User: The target is a cytidyltransferase-like domain-containing protein: MSIPKRIGYLAGVFDYCHKGHINIIKKSLKKCDQLVLAVVSDNYANQYKNQKIKHNENKRVSMIKNLDLEIEIVIVDNNEHRPFYEKYGVTHIFHGTDWEKEPYIDFMGRETIEKREIDVVMLPHTPNISSTKIRESEQKHGKNENCTRS

The starting minibinder is: DADLRERFRGHLAMAMKNGHKTKRRDGVAAARADLRKQLREARQAGFPQEDLDEFKASAERVLRE

The predicted pose of the binder on its target:
Amino acid sequence: MSIPKRIGYLAGVFDYCHKGHINIIKKSLKKCDQLVLAVVSDNYANQYKNQKIKHNENKRVSMIKNLDLEIEIVIVDNNEHRPFYEKYGVTHIFHGTDWEKEPYIDFMGRETIEKREIDVVMLPHTPNISSTKIRESEQKHGKNENCTRS
Amino acid sequence: DADLRERFRGHLAMAMKNGHKTKRRDGVAAARADLRKQLREARQAGFPQEDLDEFKASAERVLRE
């Protein structure tokens, strides 16, 4: 009768909202019925010693909204993802393969993930995808590489 | 806090990833300093001594590798 909804969760800084960010957002959308995009707050991003960000959280959120995708955007502070898992009924957590899966599960809250039976899906990048996407983007929109639609 | 162990696991995972990144970019001495800072923050967060000992062991593995 009713099929359980797949509620995806994808976290990141999303500074510049470059092609890599757009690609993983779109890959995530293919694997869920609704996507919650968790944007790391300015406060939390500033805790990273080696992470320099250009745009404040409001600007980063605005760039994502300009993609005009069916996504729910939230701000996450101090790695507090778990309240959102409950609030939105998250069933899938997505991330790129720059993390190994097991450490990423620990980072995102292993006990809560296991208790709620959330499926953690690591999304590999496509080799040479930036070359392909650059040619496609230039064909459609010229050299539009900022966090606007396309 | 009932989820203290879960939060420690998250802290540890982030610290190890940052330690590898700092070592790669800035060298072992910089990574060691960063990991010592993260250990101090873990202690201030109230993680128990057995967790702090696990942190130290994991940090030494990162620095060695």

Model: All structures and binding effects discussed here are inferred by computation rather than measured.

User: The starting design has no reliable pose, so the contacts of its Met14, in helix 1, are unknown. Tag the prediction for Met14Val: better, worse or tie.

Model: Worse. The variant has no dependable pose either, so contacts cannot explain the drop. The starting design remains the template, the best design so far, on which each substitution is made.

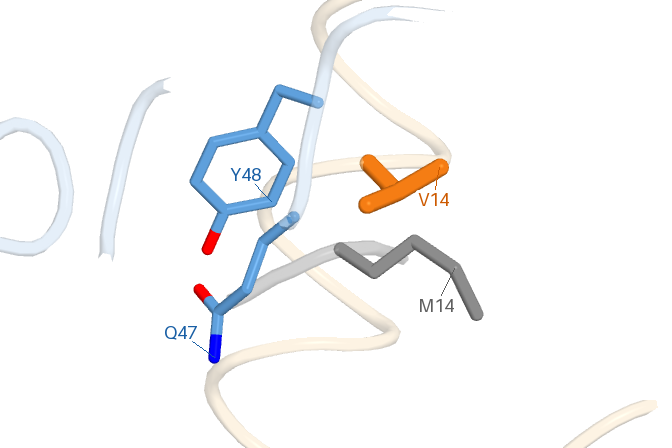
Met14Val near target Gln47 and Tyr48, with the old binder laid onto the new pose, the old side chain gray, the new one orange and target residues blue. Here and below, any dashes link polar atoms that lie close in one sampled model; the text counts only contacts that most of the models share.

User: Binder Arg25, in helix 1, also has no assignable contacts. Is Arg25Lys neutral for binding?

Model: No, it is predicted to be detrimental. The charge is preserved, but the pose remains uncertain and offers no explanation. Arg25 stays.

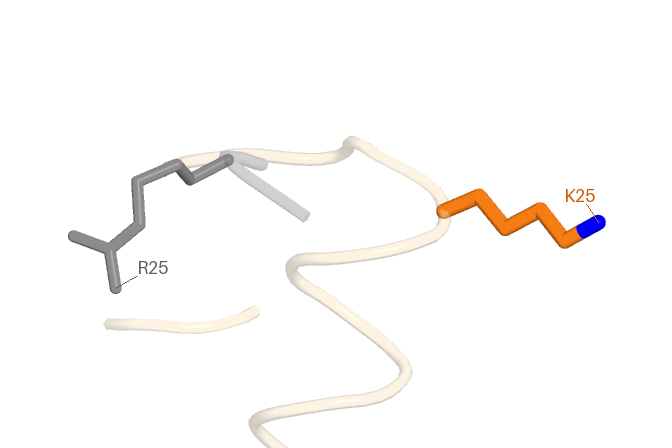
Arg25Lys, with the old binder laid onto the new pose and no target residue close enough to draw.

User: Would Lys17His, at another helix 1 position with unknown contacts, be a gain or a loss?

Model: A large predicted gain. The binder now has a defined pose, with His17 hydrogen-bonding to target Trp99 and resting against it. A compact, polar ring probably suits the indole better than a long, flexible lysine does. This variant becomes the template.

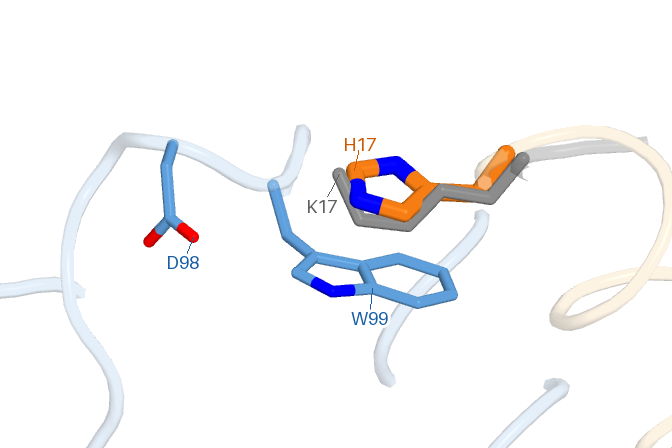
Lys17His beside target Asp98 and Trp99.

User: Binder Ala45, in helix 2, makes no consistent target contact. Does Ala45Gln leave binding unchanged?

Model: No, predicted binding goes down. Glutamine only grazes target Gln47, perhaps too little to repay the loss of a strong helix former. Ala45 stays.

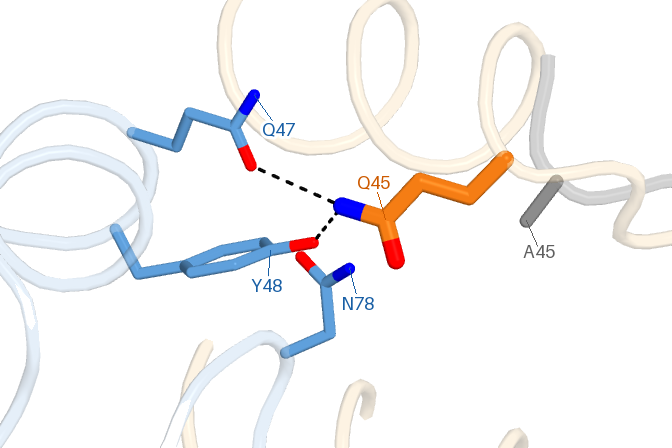
Ala45Gln with target Gln47, Tyr48 and Asn78.

User: His17Tyr replaces the binder ring that packs and hydrogen-bonds with target Trp99. Claim: this variant binds better than the template. Agree or disagree?

Model: Disagree; it is predicted to bind far worse, and its placement becomes uncertain. An aromatic ring alone seems insufficient, so histidine's smaller size and the position of its nitrogens likely matter. His17 is kept.

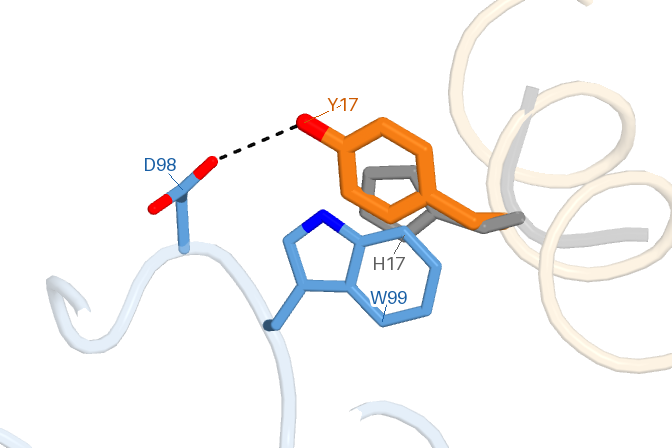
His17Tyr beside target Asp98 and Trp99.

User: Binder Glu41, in helix 2, lies against target Gln47. Is Glu41Ile better, worse or a tie?

Model: Better, by prediction. Isoleucine only brushes Gln47 here, so added contact does not explain the gain. Removing a charge that is costly to shield from water may help. Ile41 joins His17 in the template.

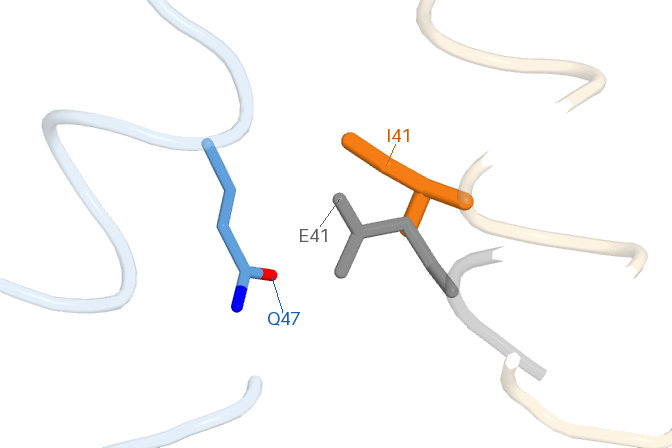
Glu41Ile next to target Gln47.

User: Binder Gln38, also in helix 2, packs against target Tyr48. Is Gln38Met a neutral change?

Model: No, it is predicted to be highly detrimental. Methionine holds no steady contact, and the binder shifts. Its Arg5 and Arg7 gain salt bridges to target Glu111 and Glu80, respectively, and its Arg9 packs against target Asp106. These apparently cannot make up for the original fit, so Gln38 stays.

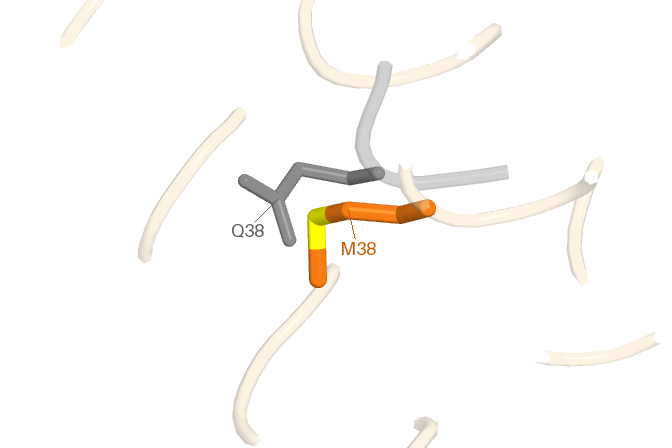
Gln38Met, with the old binder laid onto the new pose and no target residue near enough to show.

User: Would Gln38Ile, at that same contact with target Tyr48, be a gain or a loss?

Model: A large predicted loss, leaving no trustworthy pose. With methionine also unfavorable, the likely lesson is that a hydrophobic side chain cannot stand in for glutamine's amide here.

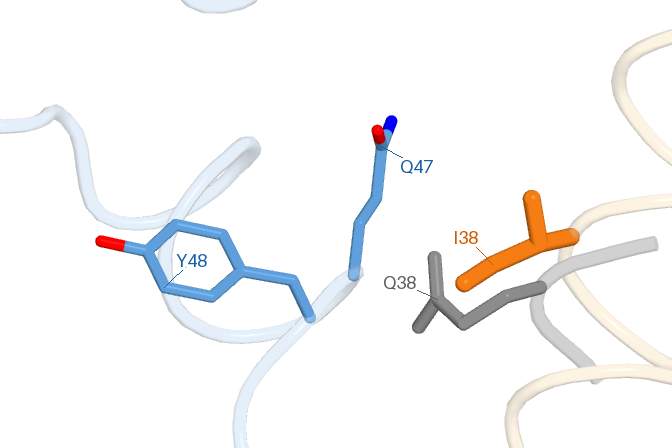
Gln38Ile near target Gln47 and Tyr48, with the variant laid onto the earlier design's pose.

User: Binder Arg24, in helix 1, has no lasting contact with the target. Does Arg24Lys leave binding unchanged?

Model: Yes, predicted binding is about the same. Lysine likewise finds no steady partner, and it preserves the positive charge, which may be sufficient. The template keeps Arg24.

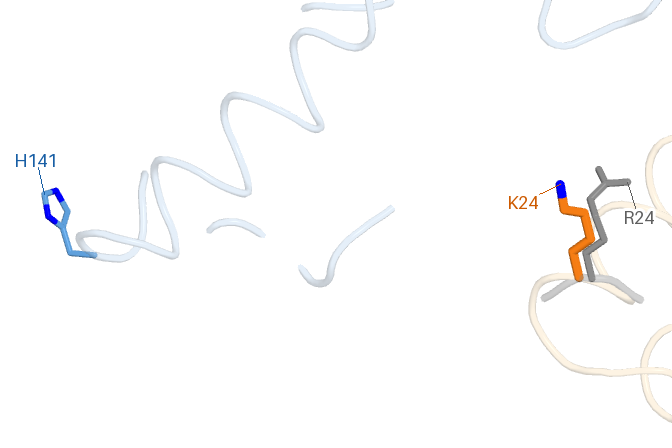
Arg24Lys with target His141.

User: Binder Arg25 now lightly touches target Asn50. Claim: Arg25Glu binds better than the template. Agree or disagree?

Model: Disagree; the prediction is about equal. Glutamate loses that faint contact, which probably contributes little. Tolerance of a charge reversal leaves the earlier lysine result, on a different template, unexplained. Arg25 stays.

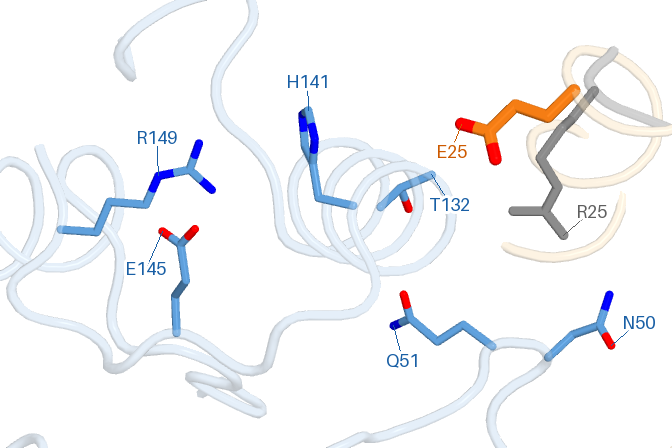
Arg25Glu with target residues including Asn50, Gln51 and His141.

User: Binder Arg9, in helix 1, forms salt bridges with target Asp106 and Glu111, though it sits near the like-charged target Arg110. Tag Arg9Tyr: better, worse or tie.

Model: Worse, by a wide predicted margin, and the binder can no longer be placed reliably. Neutral tyrosine cannot form those salt bridges, which likely outweigh any repulsion from Arg110. Arg9 is retained.

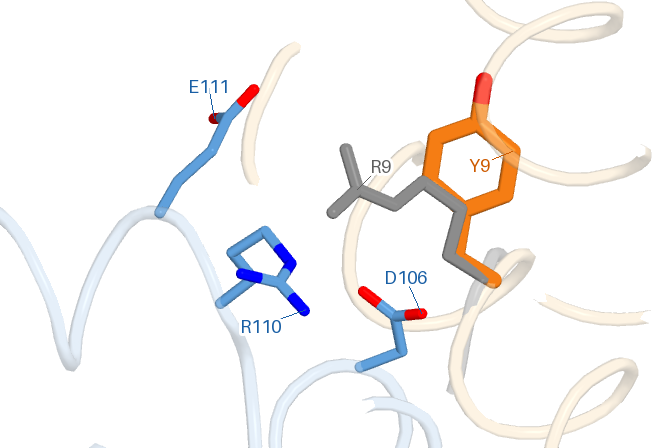
Arg9Tyr with target Asp106, Arg110 and Glu111.

User: Gln38Ser puts a small polar residue where the binder meets target Tyr48. Is that neutral for binding?

Model: No, it is predicted to be very detrimental, with no clear pose. Polarity alone seems inadequate. Together, methionine, isoleucine and serine suggest that the site needs both glutamine's reach and its amide.

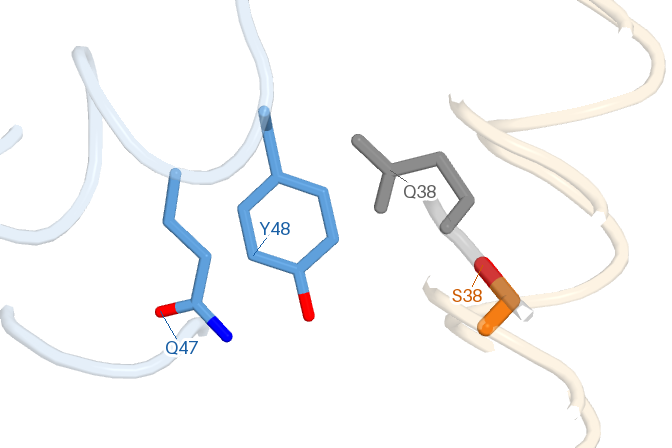
Gln38Ser near target Gln47 and Tyr48.

User: Binder Asp34, in helix 2, hydrogen-bonds to target Asn50. Would Asp34His be a gain or a loss?

Model: Neither one, as modelled. Histidine packs against Asn50 instead, binder Arg25 gains a hydrogen bond to that residue's backbone, and binder Arg9 is no longer close to target Arg110. These changes may roughly offset the lost bond. The template is unchanged.

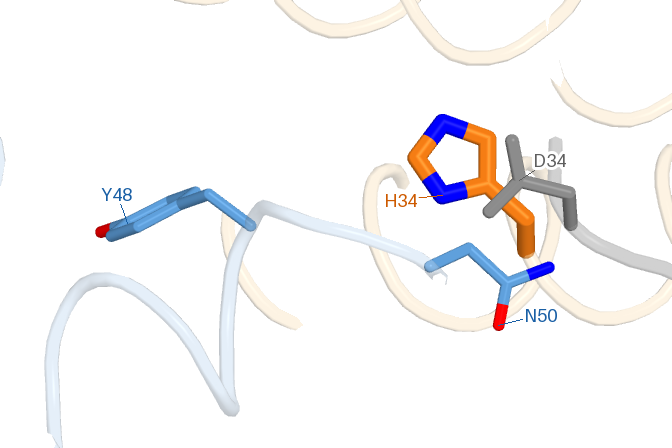
Asp34His beside target Tyr48 and Asn50.

User: Binder Ala2, at the start of helix 1, just reaches target Glu111. Does Ala2Ser leave binding unchanged?

Model: Yes, essentially unchanged in the prediction. Serine makes the same glancing contact, so its hydroxyl appears to add little. Ala2 stays.

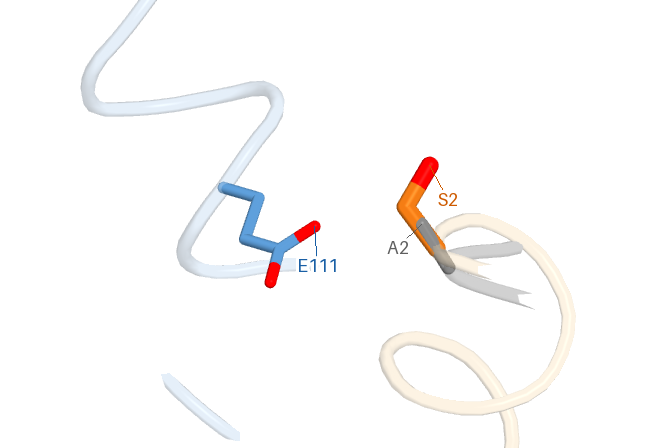
Ala2Ser next to target Glu111.

User: Binder Gly10, in helix 1, skims target Asp106 and Phe107. Claim: Gly10Ile binds better than the template. Agree or disagree?

Model: Disagree; predicted binding is far worse. The binder moves, with isoleucine meeting target Asn79, Arg82 and Gly109. Binder Met14 trades target Phe107 for Tyr44 and Asn79, while binder Glu6 and Ala13 lose their packing against target Gly109 and Asp106, respectively. A new salt bridge from binder Arg5 to target Glu111 does not compensate. Glycine probably lets the helix sit close, and it stays.

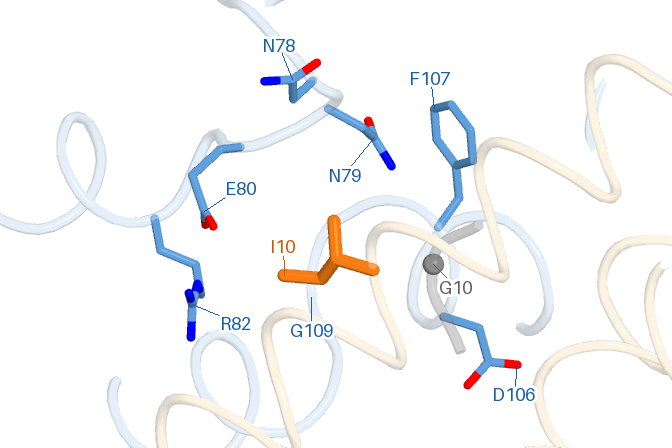
Gly10Ile with target residues including Asn79, Arg82, Asp106, Phe107 and Gly109.

User: Arg24Asn changes the binder's Arg24 again, which has no steady target partner. Better, worse or tie?

Model: Much worse in the prediction, with no settled pose. Direct contacts do not explain this. Since lysine is tolerated, the cause may be the lost positive charge or asparagine's poor fit in helices. Arg24 stays.

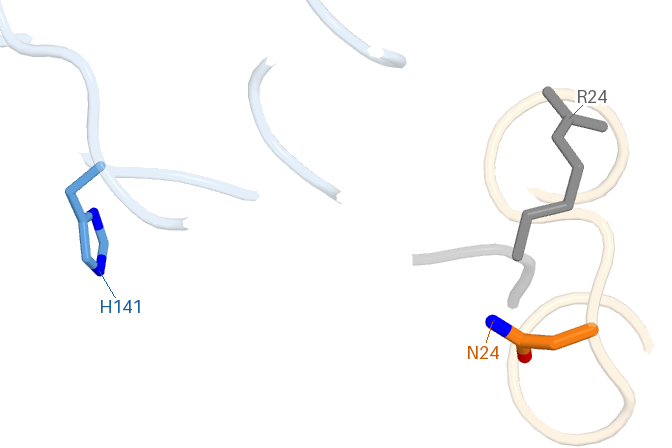
Arg24Asn with target His141.

User: Binder Glu6, in helix 1, forms a salt bridge with target Arg82. It also hydrogen-bonds to the target's Thr112 side chain and the backbone of Glu111 and Thr112, and packs against Gly109 and the like-charged Glu111. Is Glu6Ala neutral?

Model: No, it is predicted to be detrimental. Alanine keeps none of those contacts. Binder Ala13 moves from target Asp106 to Pro103, and binder Arg7 is no longer near target Arg82. Losing the polar network likely costs more than the eased repulsion returns, so Glu6 stays.

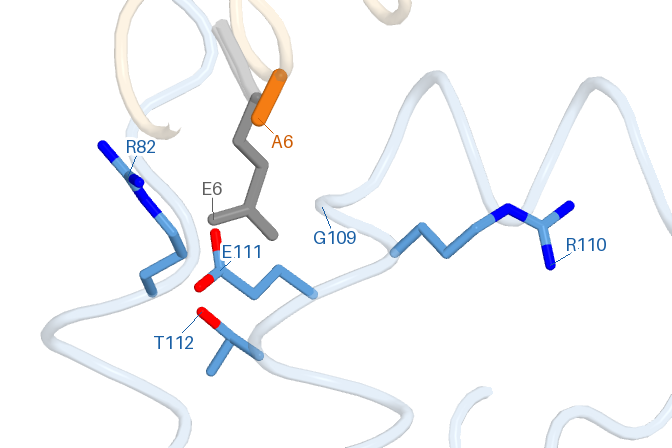
Glu6Ala with target Arg82, Gly109, Arg110, Glu111 and Thr112.

User: Binder Asn18, in helix 1, hydrogen-bonds to the backbone of target Tyr48. Would Asn18Leu be a gain or a loss?

Model: A large computed loss, and the pose becomes uncertain. Leucine has a similar shape, but its side chain cannot hydrogen-bond, suggesting that this link helps position the binder. Asn18 is kept.

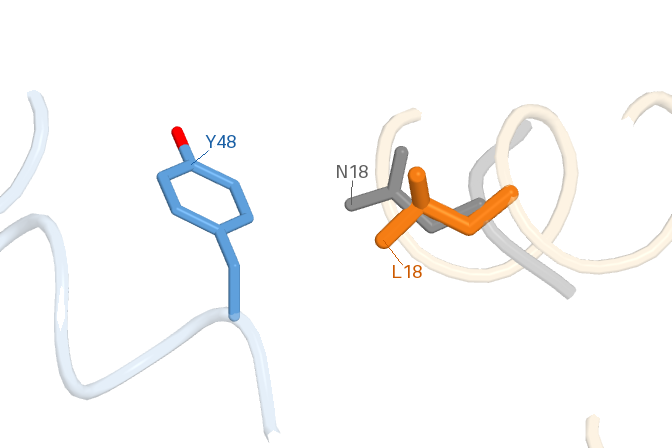
Asn18Leu beside target Tyr48.

User: Asp34Tyr replaces the binder aspartate that hydrogen-bonds to target Asn50. Does it leave binding unchanged?

Model: No, predicted binding goes up. Tyrosine lies against Asn50 and hydrogen-bonds to the backbone of target Tyr48, while binder Arg25 bonds to the Asn50 backbone. Histidine gives both Asn50 contacts without a benefit, so tyrosine's reach to Tyr48 is the likely difference. Tyr34 enters the template.

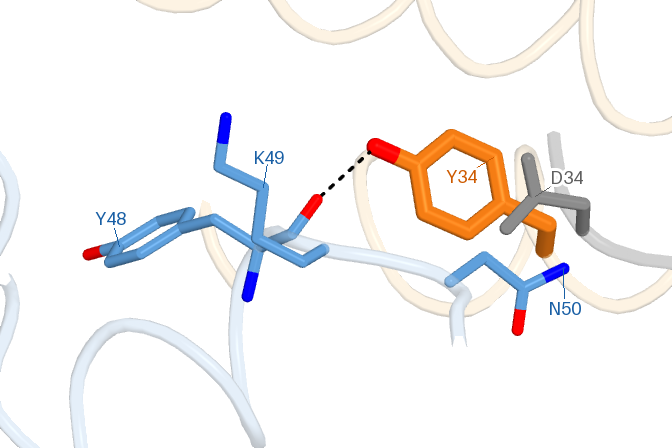
Asp34Tyr with target Tyr48, Lys49 and Asn50.

User: Which design is best overall?

Model: Lys17His/Asp34Tyr/Glu41Ile, which has a confidently modelled interface and is predicted to bind far better than the start: DADLRERFRGHLAMAMHNGHKTKRRDGVAAARAYLRKQLRIARQAGFPQEDLDEFKASAERVLRE

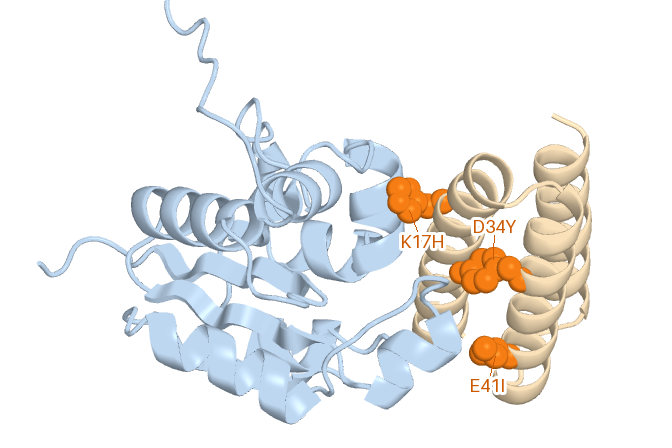
The final complex, with the target pale blue, the binder pale orange and the side chains of Lys17His/Asp34Tyr/Glu41Ile as orange spheres.

User: What does this target want from a binder?

Model: The predictions favor well-placed polar groups along two helices. On helix 1, they favor histidine at 17 against target Trp99, asparagine at 18 for the target's Tyr48 backbone, glutamate at 6 for target Arg82 and Thr112, and arginine at 9 for target Asp106 and Glu111. Glycine at 10 appears to leave room for binder Ala13 and Met14 to rest against target Phe107.

On helix 2, they favor tyrosine at 34, reaching the target's Tyr48 backbone, and glutamine at 38, which in the final model packs against target Tyr48 and hydrogen-bonds to the Gln47 backbone. Isoleucine is preferred to glutamate at 41, where it ends up against both of those target residues.

The predictions disfavor bulk at binder position 10, tyrosine at 17, and removing the charges at 6 and 9 or the amides at 18 and 38. Valine at 14, asparagine at 24, lysine at 25 and glutamine at 45 also fare worse, for less clear reasons, so a position with little target contact is not necessarily free to change.